# Mutational notes on a nanobody against the LprI N-terminal domain-containing protein of Solirubrobacter

Target, lysozyme inhibitor LprI N-terminal domain-containing protein: MRWCALVLGLIVVGCGGPDREAFVREANTACRDRAAGQEALGALPTDELLDASTKLYEQELARLKALEPPEKDRAAHARWVRANAEVVEAWRRYAADADSRAARERVLVRFDRAAELAGELGLSQCDG

Starting nanobody, numbered like the target by simple position along the chain: EVQLVESGGGLVQAGGSLRLSCVASGITLRVNPMAWYRQPPGNERDWVATIIIGLTKYADSVKGRFTVSRDNAKNTLYLQMNSLEPEDTATYYCWDGDDDIWGQGTLVTVSS

All structures and binding outcomes described here are computed predictions; none has been measured in an assay.

## The arginine pair: CDR1 and CDR3

The first design carries two mutations, Pro33→Ser in CDR1 and Asp98→Glu in CDR3. In the starting nanobody, which serves as the first baseline, Pro33 rests against the target's Arg104, and Asp98 forms a salt bridge with the target's Arg101 and Arg104. The Pro33→Ser, Asp98→Glu mutant should, by prediction, bind the target far less avidly than the baseline, which is kept. The mutant cannot be placed reliably on the target, so its contacts cannot be read. Glutamate keeps the negative charge but is longer than aspartate, so fit may matter here as well as charge; the loss of Pro33 could equally be responsible.

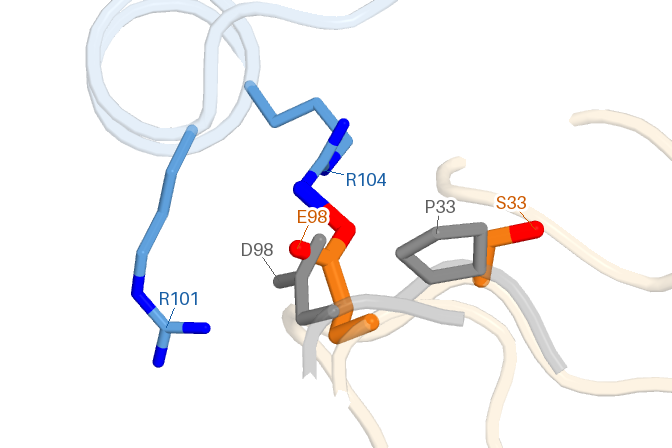
Close-up of Pro33→Ser and Asp98→Glu near target residues Arg101 and Arg104, with the old side chains in gray, the new ones in orange and the target's residues in blue. These views use one predicted model apiece and draw its polar contacts as dashes; only those that persist from model to model count as bonds in the text.

## The Leu49 side of CDR2

The next design changes one CDR2 residue, Lys57→Ile. Lys57 hydrogen-bonds to the target's Thr46 and lies along the target's Leu49. With Lys57→Ile, the predicted affinity of the binder for the target falls, and the baseline stands. Ile57 still touches Leu49 but has no hydrogen bond to Thr46. The likely reason is polarity: a hydrocarbon side chain cannot replace the lost hydrogen bond.

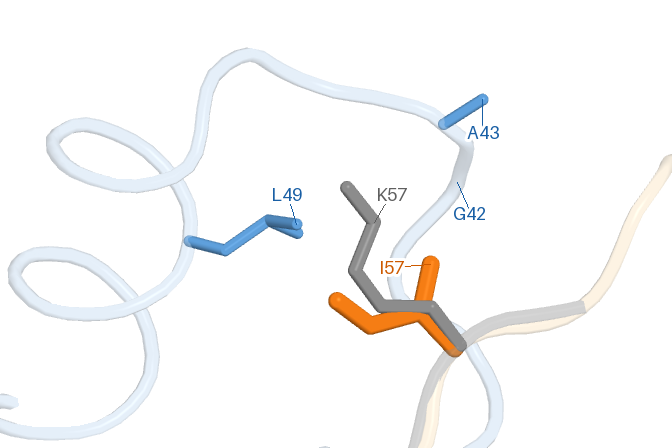
Close-up of Lys57→Ile beside target residues Gly42, Ala43 and Leu49, with the old binder laid onto the new pose.

Two positions earlier, the mutation is Leu55→Ile. Leu55 sits against the target's Leu49, Leu50 and Trp91. If Leu55→Ile is made, binding to the target is likely to be comparable, according to the prediction, and the baseline is left unchanged. Ile55 meets the same three residues. The two side chains are equally large and equally nonpolar, which probably explains why the exchange matters so little.

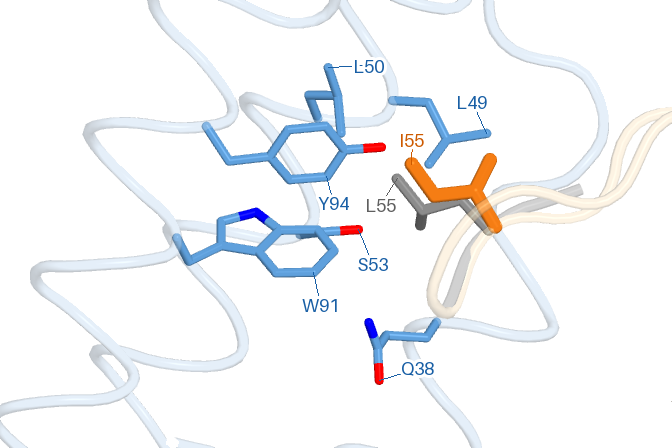
Close-up of Leu55→Ile among target residues Leu49, Leu50 and Trp91.

## CDR1, CDR2 and CDR3 around the arginines

The following design returns to CDR1 with Arg30→Lys and Val31→Asp. Arg30 contacts the target's Leu108 and forms a salt bridge with its Asp112. Val31 touches the target's Arg101, Arg104, Glu105 and Leu108, while its backbone hydrogen-bonds to Arg104. The Arg30→Lys, Val31→Asp mutant should bind the target much less avidly than the baseline, as computed, and is not carried forward. No trustworthy arrangement of the complex emerges, so there are no new contacts to compare. Lysine retains the positive charge, whereas Asp31 would put a negative charge near Glu105 and Leu108. That makes position 31 the likelier source of trouble, although the pair was not separated.

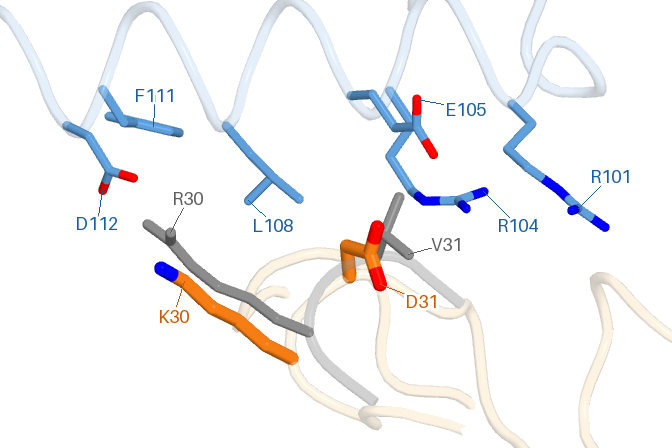
Close-up of Arg30→Lys and Val31→Asp near target residues Arg104, Glu105, Leu108 and Asp112.

Four CDR2 mutations come together next: Ile52→Arg, Ile53→Met, Leu55→Phe and Lys57→Thr. In the baseline, Ile52 only grazes the target's Tyr94, and Ile53 lies among the target's Tyr94, Arg104, Leu108 and Phe111. Leu55 and Lys57 have the contacts already described. With these four mutations, the affinity of the binder for the target is predicted to fall, so the baseline remains. Met53 trades Leu108 for Val107, Phe55 keeps only Leu49, and Thr57 touches Gly42 without the hydrogen bond to Thr46. Arg52 makes only slight contact with Thr46. The thinner contacts at positions 55 and 57 fit the decline, but no single mutation can be blamed.

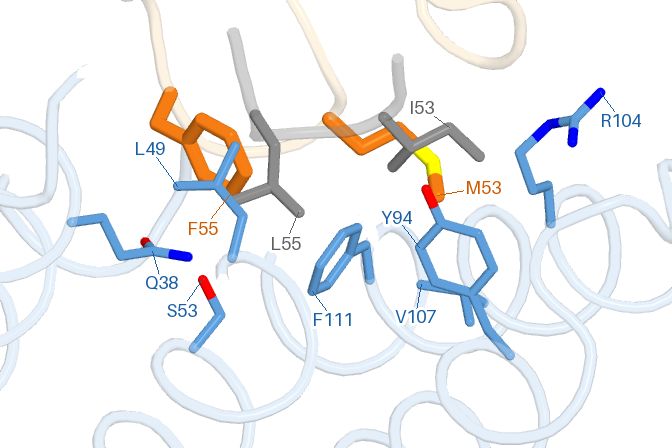
Close-up of Ile53→Met and Leu55→Phe, with target residues Leu49, Tyr94, Arg104 and Val107 among those drawn.

Asp98→Gln then tests the CDR3 position alone. Asp98 is the residue bridging to both target arginines. If Asp98→Gln is made, binding to the target is likely to be poorer, the prediction suggests, and Asp98 is retained. Gln98 hydrogen-bonds to Arg104 but no longer engages Arg101. Glutamine is polar yet uncharged, so it cannot form a salt bridge with either arginine, which plausibly accounts for the loss.

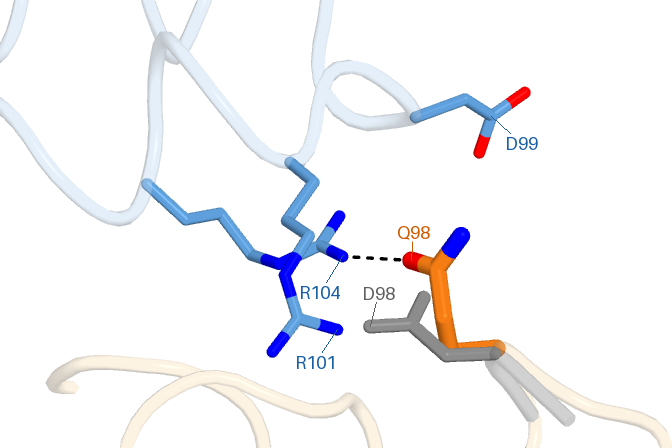
Close-up of Asp98→Gln near target residues Arg101 and Arg104.

## Combined changes in CDR1 and CDR2

Another four-mutation design has Val31→Ile, Ile52→Tyr, Ile53→Asp and Lys57→Leu. It alters the CDR1 contact with Arg101, Arg104, Glu105 and Leu108, the edge contact with Tyr94, the nonpolar contact around Leu108 and Phe111, and the hydrogen bond to Thr46. This mutant should bind the target far less avidly than the baseline, by prediction, and the baseline holds. Its position on the target is too uncertain to interpret. One plausible cause is Asp53, which would bring a charge to a largely nonpolar patch, but the other three mutations may contribute.

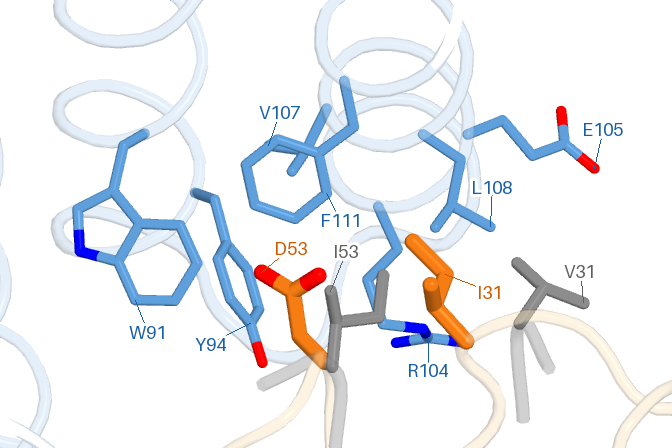
Close-up of Val31→Ile and Ile53→Asp near target residues Tyr94, Arg104, Leu108 and Phe111, with the variant laid onto the earlier design's pose.

A more hydrophobic set follows: Ile52→Val, Ile53→Phe, Leu55→Ile and Lys57→Ile. The old residues again cover the surface from Leu49 and Thr46 to Leu108 and Phe111. With this set, the predicted affinity of the binder for the target falls, and none of the four is adopted. Phe53 gains Trp91 and Val107 but leaves Leu108; Ile55 exchanges Leu50 for Ser53; Ile57 touches Thr46 and Leu49 without a hydrogen bond. Val52 merely brushes Tyr94 and Arg104. Since Lys57→Ile was unfavorable by itself, the missing hydrogen bond probably contributes, though it need not be the whole cause.

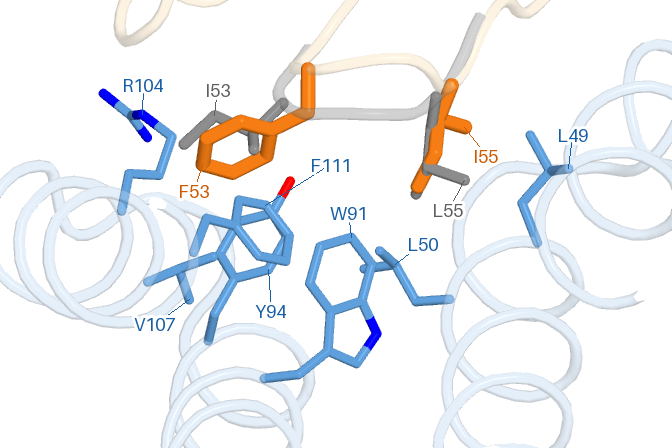
Close-up of Ile53→Phe and Leu55→Ile near target residues Leu49, Trp91, Tyr94 and Val107.

The next pair is Arg30→Phe and Val31→Gln. Arg30 supplies the salt bridge to the target's Asp112, and Val31 the nonpolar contact with Leu108 plus a backbone hydrogen bond to Arg104. If both mutations are made, binding to the target is likely to be much poorer, in computed terms, and the baseline is unaltered. The complex again has no dependable predicted geometry. Phenylalanine has no charge to offer Asp112, which is a likely part of the problem; the contribution of Gln31 is unresolved.

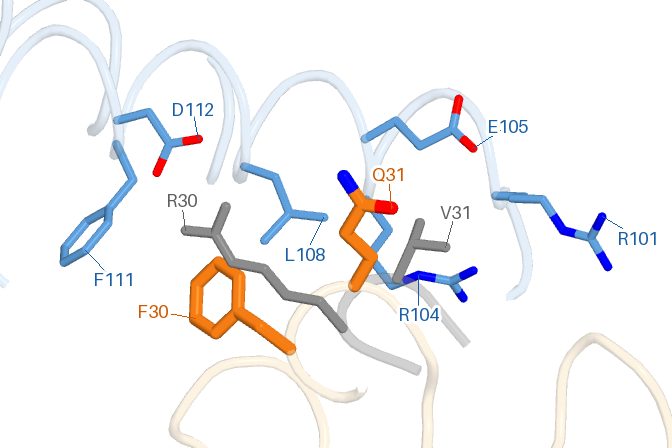
Close-up of Arg30→Phe and Val31→Gln near target residues Arg104, Leu108 and Asp112.

## The turn of CDR2

Ile52→Pro and Gly54→Gln change the turn on either side of residue 53. Ile52 touches the target's Tyr94 only lightly, as Gly54 does the target's Gln38. The Ile52→Pro, Gly54→Gln mutant should bind the target far less avidly than the baseline, the calculation indicates, so both original residues stay. The new side chains have no reliable location. The old contacts are too slight to explain so large a drop; a rigid proline and a bulkier residue in place of glycine may instead disturb the loop's shape.

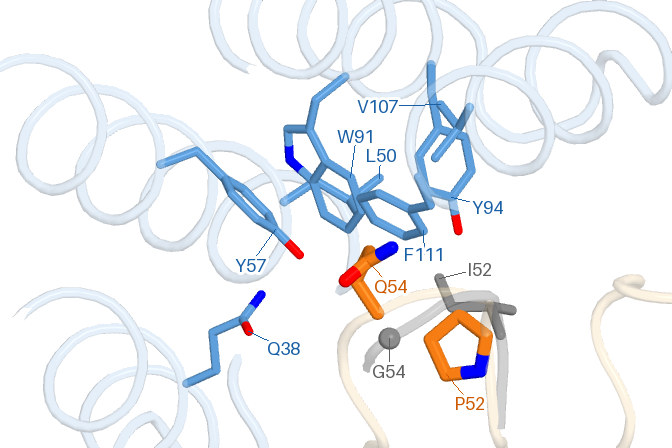
Close-up of Ile52→Pro and Gly54→Gln near target residues Gln38, Tyr57 and Tyr94, with the variant laid onto the earlier design's pose.

At the end of the loop, a single mutation, Lys57→Gln, replaces the lysine that hydrogen-bonds to Thr46 and lies along Leu49. With Lys57→Gln, the affinity of the binder for the target is predicted to rise, and this design becomes the new baseline. Gln57 hydrogen-bonds to the backbone of the target's Leu44 and keeps Leu49, while Leu55 loses its contact with Leu50. A neutral polar side chain seems to suit this spot, but the contacts do not fully explain why it surpasses lysine.

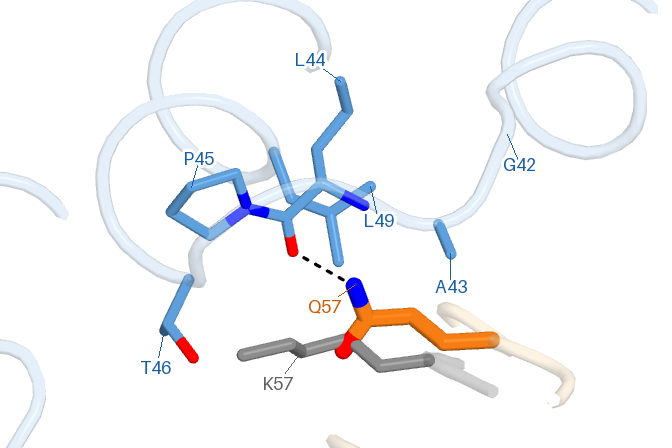
Close-up of Lys57→Gln near target residues Leu44, Thr46 and Leu49.

## All three loops at once

On the Gln57 baseline, one design combines Arg30→Trp, Pro33→Glu, Leu55→Tyr and Asp98→Thr. The residues replaced include both salt-bridging side chains, Pro33 against Arg104, and Leu55, which now touches the target's Gln38, Leu49, Ser53 and Trp91. If all four mutations are made, binding to the target is likely to be far poorer, as predicted, and the Gln57 baseline continues. The variant has no well-defined placement. Removing the charges at positions 30 and 98 offers a reasonable explanation, but the separate effects are unknown.

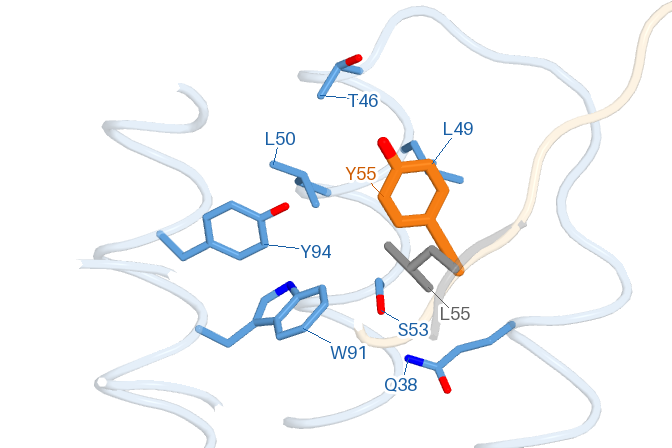
Close-up of Leu55→Tyr near target residues Gln38, Leu49, Ser53 and Trp91, with the variant laid onto the earlier design's pose.

Four other mutations are then made in CDR1 and CDR2: Leu29→Ile, Val31→Leu, Ile52→Gln and Gly54→Ser. Before the change, residues 29 and 54 have no steady contact with the target, Val31 spans Arg101 to Leu108, and Ile52 lightly touches Tyr94 and Arg104. This mutant should bind the target more avidly than the baseline, by prediction, and all four mutations are carried forward. Leu31 preserves every contact of Val31. Gln52 lies against Tyr94 and Arg104 and hydrogen-bonds to Tyr94; Ser54 hydrogen-bonds to Tyr57. Elsewhere, Gln57 gains a hydrogen bond to Thr46, Lys63 gains one to the backbone of Ala43, and Leu55 exchanges Gln38 and Ser53 for Tyr94. The added polar contacts probably help, but the gain belongs to the group.

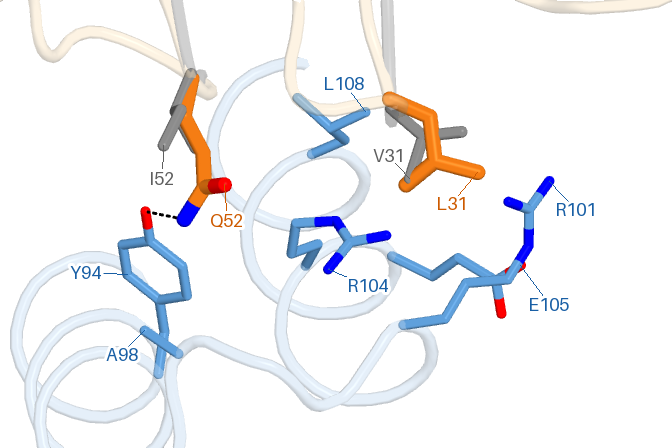
Close-up of Val31→Leu and Ile52→Gln near target residues Tyr94, Arg104 and Leu108.

Against this baseline, the next design has Pro33→Tyr, Gln52→Glu, Leu55→Lys and Tyr58→Arg. Gln52 holds Tyr94, Leu55 sits against Leu49, Trp91 and Tyr94, and Tyr58 touches the target's Gly42 while their backbones hydrogen-bond. With these mutations, the computed affinity of the binder for the target falls sharply, and the baseline persists. The new interface cannot be resolved with confidence. Lys55 would place a charge where leucine meets nonpolar and aromatic residues, a probable but unisolated cause.

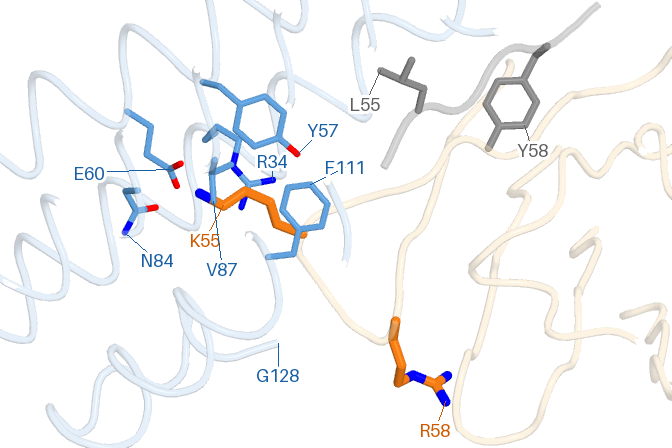
Close-up of Leu55→Lys and Tyr58→Arg with target residues including Tyr57 and Phe111, the variant laid onto the earlier design's pose.

Leu31→Thr, Ser54→Gly, Leu55→Ile and Gln57→Ile come next. Here the old residues provide the contact with Leu108, the hydrogen bonds to Tyr57 and Thr46, and the contacts with Leu49, Trp91 and Tyr94. If these four mutations are made, binding to the target is likely to be much poorer, the prediction says, and the baseline is retained. Thr31 keeps its backbone hydrogen bond to Arg104 but otherwise touches only Glu105. Gly54 hydrogen-bonds to Gln38 through its backbone, Ile55 loses Tyr94, and Ile57 rests on Gly42 and Leu49. Gln52 also loses its contacts with Tyr94 and Arg104, and Ile53 its contact with Trp91. The shrinking of nonpolar contact at position 31 and the lost hydrogen bonds may act together.

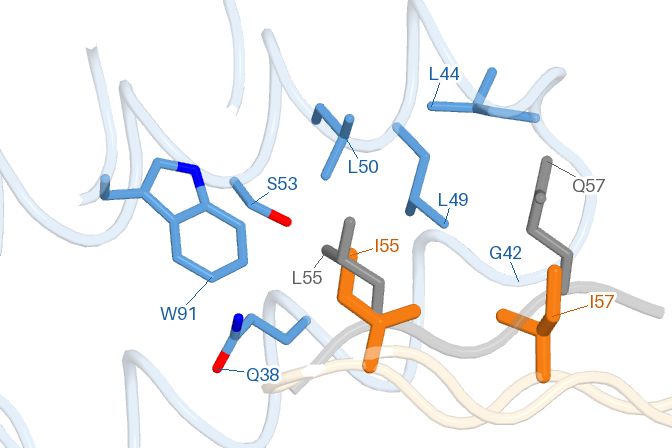
Close-up of Leu55→Ile and Gln57→Ile near target residues Gly42, Leu49 and Trp91.

## Position 53 in the nonpolar pocket

Ile53→Tyr is tested alone. Ile53 now contacts the target's Trp91, Tyr94, Arg104, Leu108 and Phe111. The Ile53→Tyr mutant should bind the target far less avidly than the baseline, according to the model, and isoleucine remains. Tyrosine's contacts are not reliably defined. Its larger ring and polar hydroxyl are probably a poor match for this mostly nonpolar site.

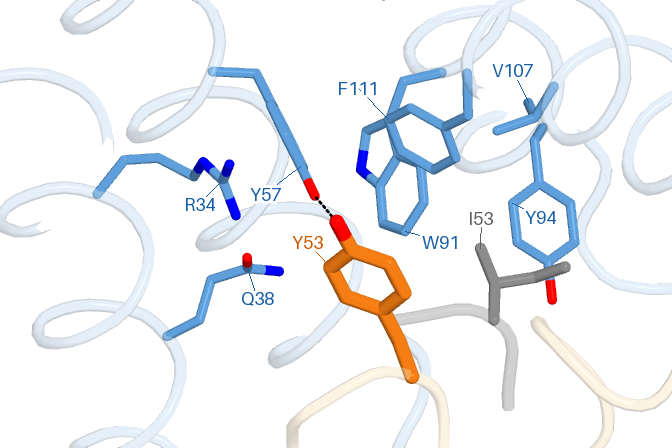
Close-up of Ile53→Tyr near target residues Trp91, Tyr94 and Phe111.

The same residue is next shortened, Ile53→Val, with the same five target contacts at stake. With Ile53→Val, the affinity of the binder for the target is expected to fall, and the baseline is again unchanged. Val53 gains Val107 but loses Trp91 and Phe111. Around it, Leu31 leaves Leu108 and Gln52 leaves Tyr94 and Arg104, while Leu55 regains Gln38 and Ser53. The smaller side chain probably fills the site less well.

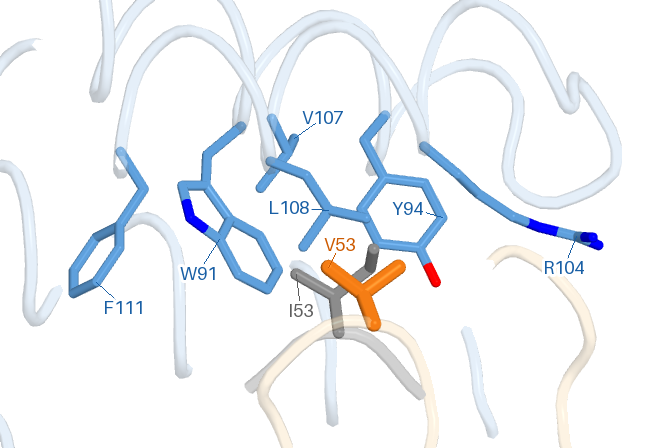
Close-up of Ile53→Val near target residues Trp91, Val107 and Phe111.

Ile53→Leu is paired with Thr28→Asp in CDR1. Thr28 has no steady contact with the target, whereas Ile53 has the five just described. If Thr28→Asp and Ile53→Leu are made, binding to the target is likely to be better, by prediction, and both enter the new baseline. Leu53 gains Val107 and gives up Phe111, keeping the other four; Ser54 adds a hydrogen bond to Gln38. Asp28 still touches nothing steadily. Leucine matches isoleucine in size but differs in shape, which may suit the site, though the share due to Asp28 is unknown.

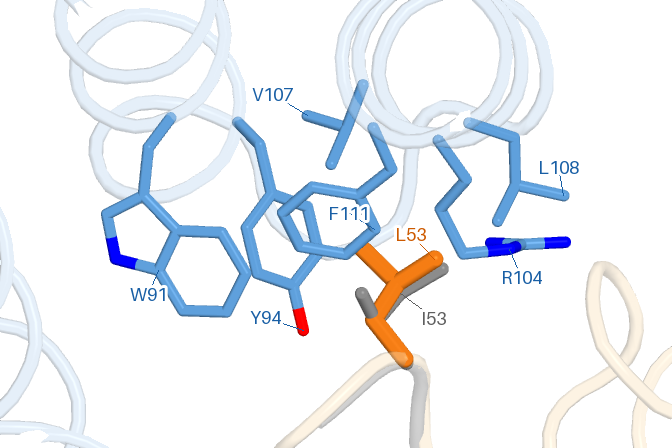
Close-up of Ile53→Leu near target residues Trp91, Val107, Leu108 and Phe111.

This Asp28, Leu53 design is the best overall, and its predicted binding is far better than that of the starting nanobody.

Best design: EVQLVESGGGLVQAGGSLRLSCVASGIDIRLNPMAWYRQPPGNERDWVATIQLSLTQYADSVKGRFTVSRDNAKNTLYLQMNSLEPEDTATYYCWDGDDDIWGQGTLVTVSS

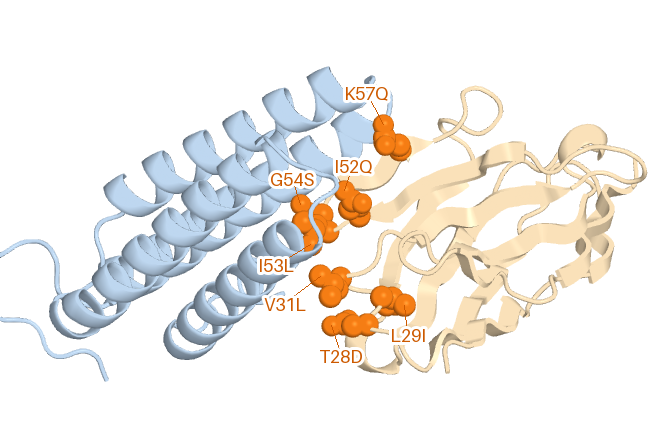
The whole final complex, with the target in pale blue, the binder in pale orange and the side chains that differ from the start shown as orange spheres.

## What this target wants from a binder

The predictions favor a binder that pairs charges at one end of the site and fills a nonpolar surface beside it. In CDR3, Asp98 should stay to engage the target's Arg101 and Arg104: neutral glutamine is unfavorable alone, and glutamate and threonine appear only in failing combinations. In CDR1, Arg30 suits Asp112, and Pro33 is best left in place, though their replacements were never tested singly. Position 31 favors valine or leucine beside Leu108; aspartate, glutamine and threonine all occur in much weaker groups, as does isoleucine, so a nonpolar side chain alone is no guarantee.

In CDR2, position 53 calls for a medium-sized nonpolar side chain, with leucine in the best design, valine too small and tyrosine strongly disfavored. Position 55 accepts leucine or isoleucine about equally when tested alone; lysine and larger aromatic residues there accompany losses. Position 57 favors glutamine over lysine, and lysine over isoleucine, so it should keep a polar side chain able to hydrogen-bond near Leu44 and Thr46. Gln52 and Ser54 belong to a favorable group that reaches Tyr94 and Tyr57, but their individual value is unproven. The choices to avoid are uncharged residues at position 98, charged ones on the nonpolar surface around positions 53 and 55, and proline at position 52, with the last two resting on combined mutations only.